# Mutating a minibinder against dTTP/UTP pyrophosphatase

The target is dTTP/UTP pyrophosphatase from Verrucomicrobiota.

Target sequence: MPISKEKANPKEGPSFILASGSPRRKDLLGDLLSEFSVQLSSAVELKSHPGGPLALVRENARMKASEVADGYPQSWVLGADTLVWLEDRIYGKPKNMEEAHSMLGELSGKTHSVSTGLCLIHKELAYDKTKVDTTRVTFLPFAAEEREEYFRYVDPLDKAGAYAMQTQADLIIESFEGSRSNVIGLPLPLLRDWLAEFGLI

Starting binder: HLSPETRALEAKLLRMADSMFARYGNHGDPKIATKTQQAYNIIKALLFGDDGADLTDAERLARAKDLIELVRKVEAEAEQ

All structures and outcomes here are computed rather than measured, so real binding may differ.

## Round 1: Asn41 to Leu

Q: Asn41, on the binder's second helix, only grazes the target's Glu197. What happens when it becomes Leu?

A: Predicted affinity increases greatly, and this design becomes the baseline. Leu41 settles against the target's Phe198, whose aromatic ring probably suits a hydrophobic side chain better than a polar amide.

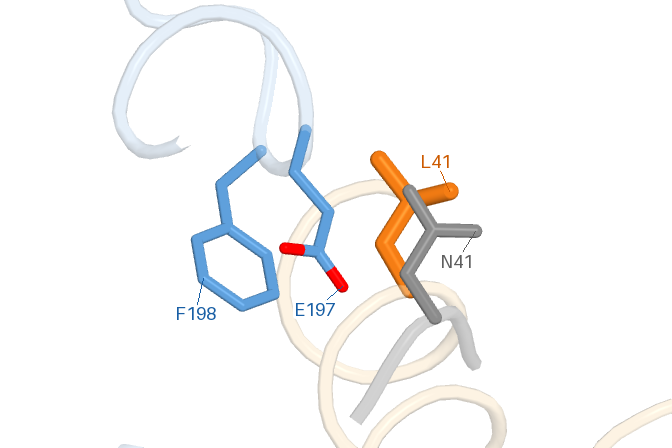
Asn41 to Leu beside target Glu197 and Phe198, with the old side chain gray, the new one orange and target residues blue. The close-ups each come from a single predicted structure, whose polar contacts are dashed; a bond that most other predictions lack is treated as absent in the text.

## Round 2: Val74 to Ile

Q: Val74, on the binder's third helix, has no consistent contact with the target. Does changing it to Ile matter?

A: Predicted binding is about the same, so Val74 stays. Ile also lacks a regular partner, which likely explains why the extra carbon counts for little.

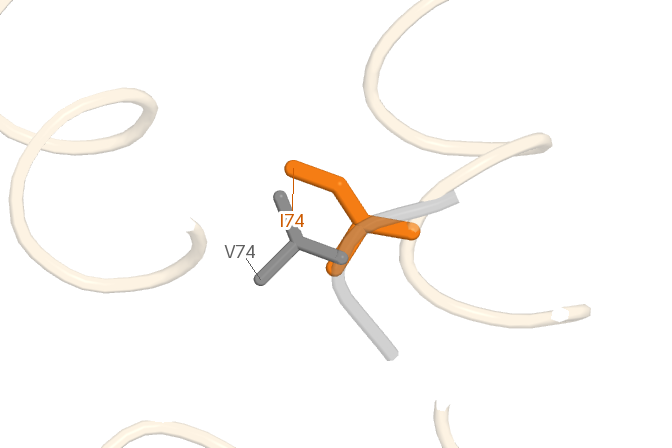
Val74 to Ile, with no target residue near enough to show.

## Round 3: Lys35 to His

Q: Lys35, on the binder's second helix, forms a salt bridge with target Glu124. How does His compare?

A: The mutant is expected to be a far weaker binder and is dropped. It cannot be placed reliably on the target. His is shorter and mostly uncharged at neutral pH, so it probably cannot maintain the bridge.

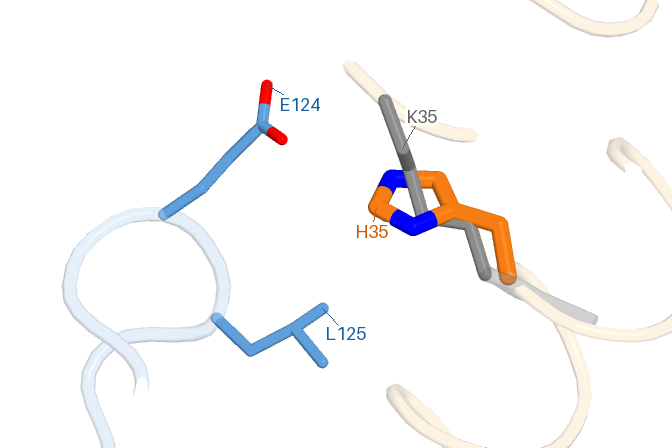
Lys35 to His near target Glu124 and Leu125.

## Round 4: Gln38 to Phe

Q: One turn along that helix, Gln38 lies against target Trp76 and Leu125 and hydrogen bonds to Trp76. What does Phe do here?

A: It comes out far behind in the prediction, and Gln38 remains. No convincing bound arrangement emerges. Phe cannot make the hydrogen bond, and its ring may not fit well enough to compensate.

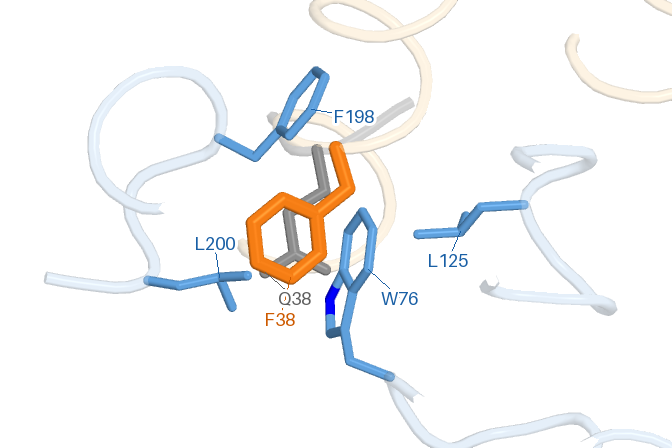
Gln38 to Phe, overlaid on the baseline's pose, with target Trp76, Leu125, Phe198 and Leu200.

## Round 5: Ala45 to Tyr

Q: Ala45, on the binder's second helix, rests against target Phe198. What if it becomes Tyr?

A: The mutation is predicted to impair binding severely and is not kept. The binder's placement becomes uncertain, perhaps because a space that suits a methyl group cannot hold a ring.

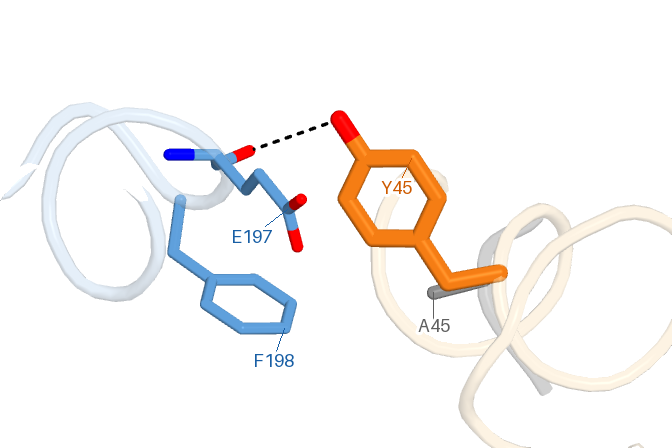
Ala45 to Tyr beside target Glu197 and Phe198.

## Round 6: Lys44 to Met

Q: The neighboring binder residue, Lys44, makes no lasting target contact. How does Met fare?

A: Predicted affinity decreases, so Lys44 stays. Met finds no partner either, yet the binder moves. Its Arg63 gains a hydrogen bond to the backbone of target Ala126, its Ala45 leaves target Phe198, and its Asp51 nears the similarly negative target Glu197. The last two changes may explain the loss, though the cause of the movement is unclear.

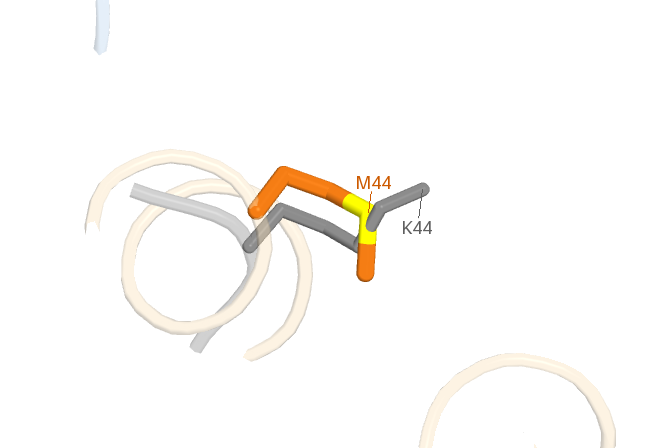
Lys44 to Met, with no target residue within drawing range.

## Round 7: Arg63 to Gln

Q: In the baseline, Arg63 on the binder's third helix has no regular target partner. What follows from replacing it with Gln?

A: The result is a better predicted binder and the new baseline. Gln63 hydrogen bonds to target Lys129. Asp51, in a binder loop, now nestles against target Tyr127 and Lys129 and hydrogen bonds to Tyr127. Removing a positive charge near that lysine may let the surfaces close up.

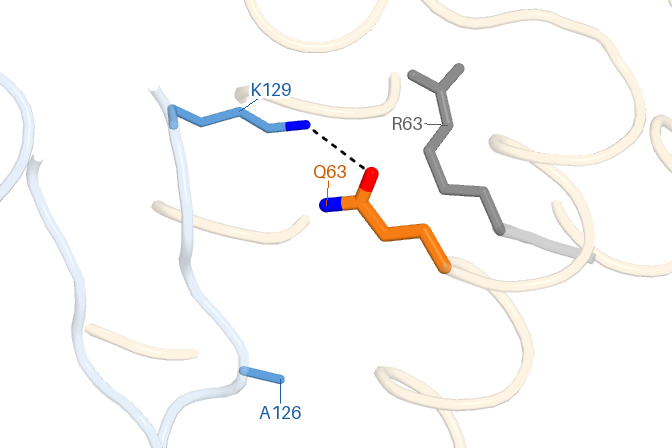
Arg63 to Gln near target Ala126 and Lys129.

## Round 8: Gln63 to Leu

Q: Binder Gln63 now hydrogen bonds to target Lys129. What if Leu takes its place?

A: Predicted affinity decreases sharply, and Gln63 is retained. Leu makes no lasting contact, the binder repositions, and its Asp51 no longer rests against target Tyr127 and Lys129. Being uncharged is apparently not enough: this position also seems to need a polar group.

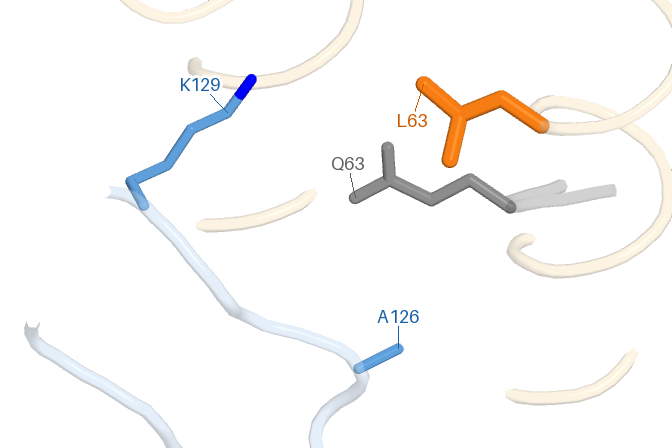
Gln63 to Leu near target Ala126 and Lys129.

## Round 9: Leu67 to Pro

Q: Leu67, on the binder's third helix, brushes target Leu125 and Ala126. What is the effect of Pro?

A: This is a much poorer predicted binder, so the baseline stands. No dependable complex is modelled. Pro lacks the backbone NH that helical hydrogen bonding requires, so it probably disrupts the helix itself.

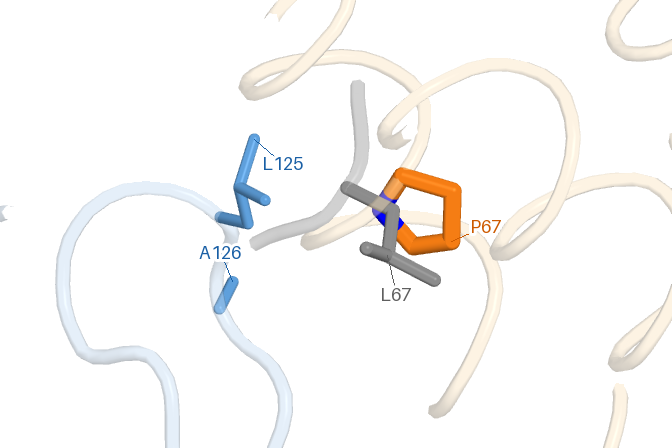
Leu67 to Pro beside target Leu125 and Ala126.

## Round 10: Ala39 to Val

Q: Ala39, on the binder's second helix, makes glancing contact with target Leu125. How does Val compare?

A: It comes out behind in the prediction and is set aside. Val touches Leu125 just as lightly, so the contacts offer no explanation. Its lower preference for helices could contribute.

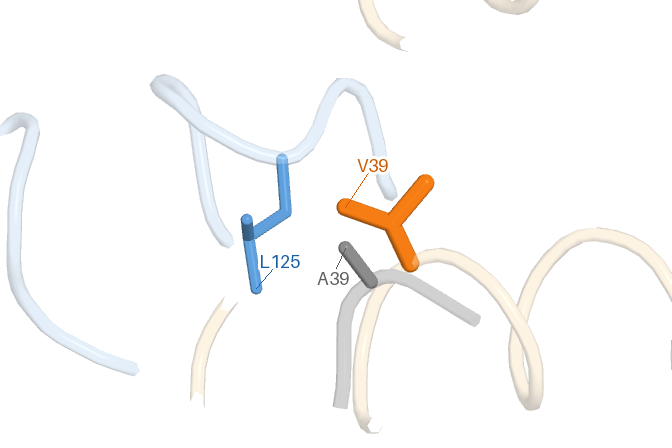
Ala39 to Val next to target Leu125.

## Round 11: Leu70 to Val

Q: Leu70, on the binder's third helix, sits against target Leu125. What happens with Val?

A: The mutation is predicted to improve binding greatly and joins the baseline. Val70 still meets Leu125. Binder Gln63 switches its hydrogen bond from target Lys129 to the backbone of target Ala126, while binder Asp51 loses its packing against target Tyr127. The smaller side chain may let the helix seat more comfortably.

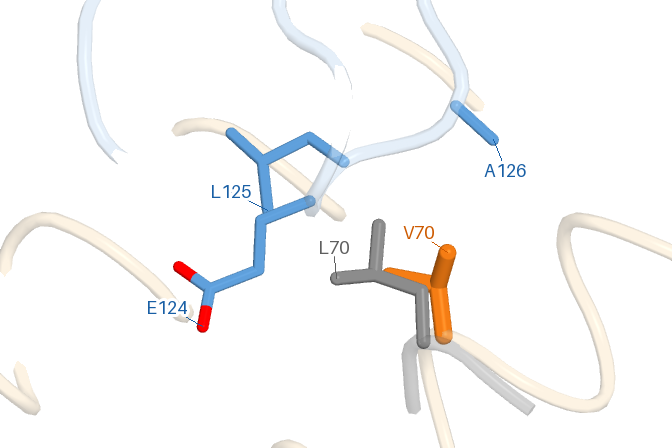
Leu70 to Val with target Glu124, Leu125 and Ala126.

## Round 12: Leu41 to Thr

Q: Binder Leu41 leans on target Phe198. What does Thr do in its place?

A: The design is expected to be a much weaker binder, so Leu41 stays. Thr still reaches Phe198, but the binder sits differently. Its Gln38 and Leu67 gain contacts, while its Ile42 leaves target Trp76, its Ala45 leaves Phe198 and its Asp51 loses the hydrogen bond to target Tyr127. As the comparison with Asn also suggests, a small polar residue seems a poorer anchor here.

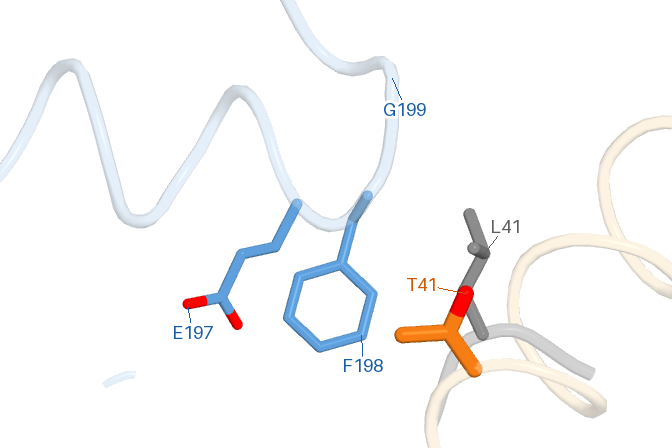
Leu41 to Thr near target Glu197, Phe198 and Gly199.

## Round 13: Lys35 to Arg

Q: Binder Lys35 lies along target Glu124 and forms a salt bridge with it. How does Arg fare?

A: Predicted affinity decreases steeply, and Lys35 remains. Arg keeps the bridge but not the packing, and binder Asp51 loses a backbone hydrogen bond to target Lys129. Shape appears to matter here alongside charge.

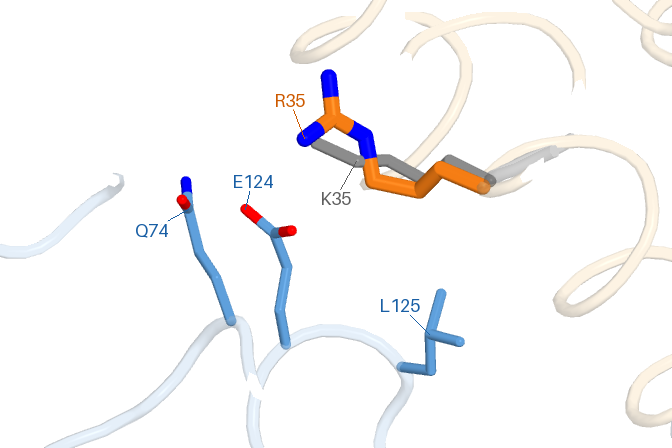
Lys35 to Arg with target Gln74, Glu124 and Leu125.

## Round 14: Thr34 to Ile

Q: Thr34, on the binder's second helix, just reaches target Ser4. What changes with Ile?

A: The two come out roughly level in the prediction, and Thr34 stays. Ile has no consistent contact, suggesting a peripheral position. Binder Asp51 again loses its backbone bond to target Lys129, so that loss alone is unlikely to explain round 13.

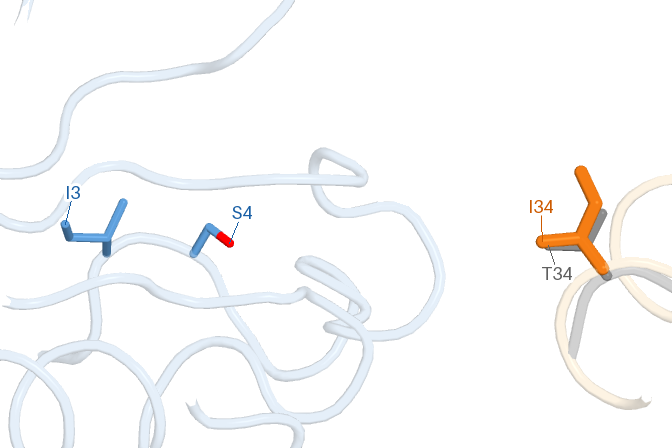
Thr34 to Ile near target Ile3 and Ser4.

## Round 15: Gln38 to Trp

Q: Binder Gln38 currently rests against target Trp76 and hydrogen bonds to it. What if it becomes Trp?

A: Predicted affinity hardly moves, and the baseline is unchanged. Trp38 spreads across target Ile3, Trp76, Leu125 and Leu200. Binder Asp51 gains packing with target Tyr127 and a salt bridge to target Lys131, but the hydrogen bonds to target Trp76 and Ala126 disappear. Gains and losses plausibly cancel, and bulk alone seems not to explain the result with Phe, although that comes from an earlier baseline.

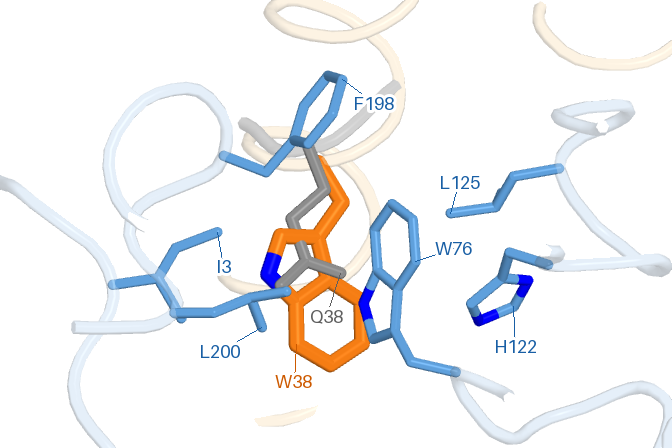
Gln38 to Trp among target Ile3, Trp76, Leu125 and Leu200.

## Round 16: Gln38 to Leu

Q: What happens if that same Gln38, bonded to target Trp76, becomes Leu?

A: The mutant is a poorer predicted binder and is dropped. Leu38 contacts target Trp76, Leu125 and Phe198, and binder Leu46 meets target Tyr127 and Lys129. The same two hydrogen bonds vanish as with Trp, and Leu may bury too little surface to repay them.

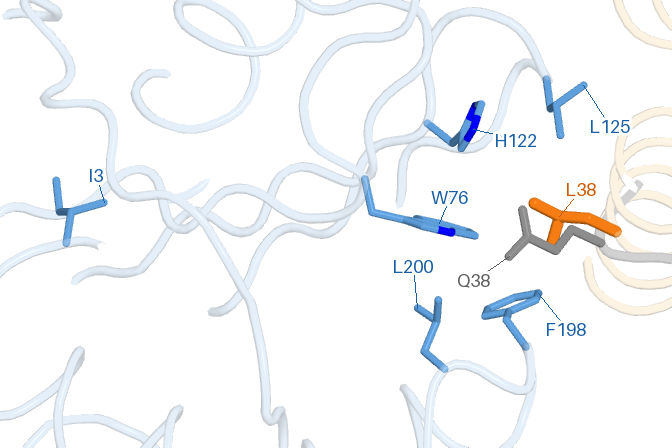
Gln38 to Leu among target Trp76, Leu125 and Phe198.

## Round 17: Lys31 to Gln

Q: Lys31, on the binder's second helix, skims target Asn9 and Glu12. Does Gln make a difference?

A: Expected binding is essentially unchanged, so Lys31 stays. Gln keeps only a faint contact with Glu12, suggesting that this loose pairing of charges contributes little.

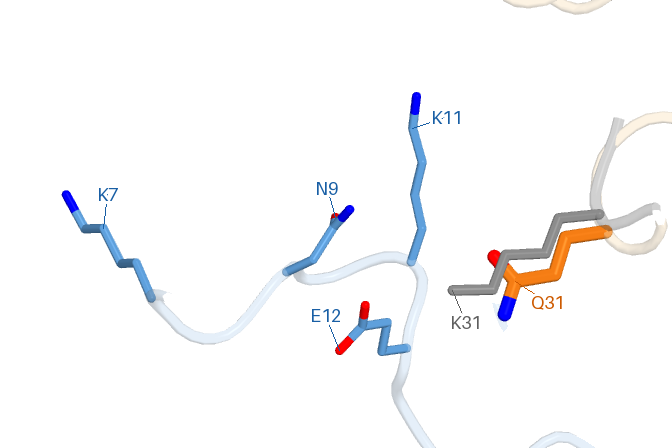
Lys31 to Gln near target Lys7, Asn9, Lys11 and Glu12.

## Round 18: Ile42 to Val

Q: Ile42, on the binder's second helix, nestles among target Trp76, Leu125, Tyr127 and Phe198. How does Val compare?

A: The prediction puts them about even, and Ile42 is retained. Val loses Leu125 but keeps the aromatic partners, which may be sufficient. Binder Glu77 also no longer sits near target Glu124, possibly easing some repulsion.

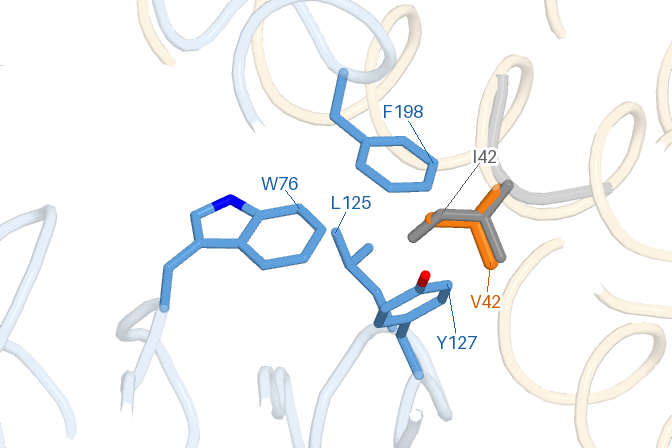
Ile42 to Val among target Trp76, Leu125, Tyr127 and Phe198.

## What this target wants from a binder

The best design in the series carries Asn41 to Leu, Arg63 to Gln and Leu70 to Val, and is expected to be a far stronger binder than the start.

Final binder: HLSPETRALEAKLLRMADSMFARYGNHGDPKIATKTQQAYLIIKALLFGDDGADLTDAERLAQAKDLIEVVRKVEAEAEQ

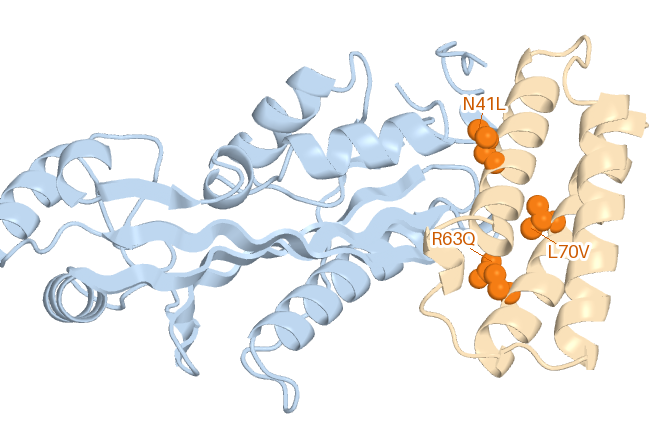
The final complex, with the target pale blue, the binder pale orange and side chains that differ from the start as orange spheres.

The predictions favor a hydrophobic face covering target Trp76, Leu125, Tyr127 and Phe198. On the binder, that means Leu at 41, Ile or Val at 42, a small Ala at 45, and Val in preference to Leu at 70.

Around that face, they favor specific polar partners. Binder Lys35 pairs with target Glu124, and neither His nor Arg substitutes. Binder Gln38 hydrogen bonds to target Trp76, with only Trp matching it among the replacements tried. A neutral, polar Gln at binder position 63 reaches the backbone of target Ala126, while binder Asp51, never mutated here, engages target Tyr127 and Lys129.

On the binder, the predictions argue against small polar residues at 41, Phe or Leu at 38, a bulky Tyr at 45, Arg or Leu at 63, and Pro within the third helix. They also prefer Ala39 to a Val and Lys44 to a Met, so a residue with little target contact is not automatically free to change.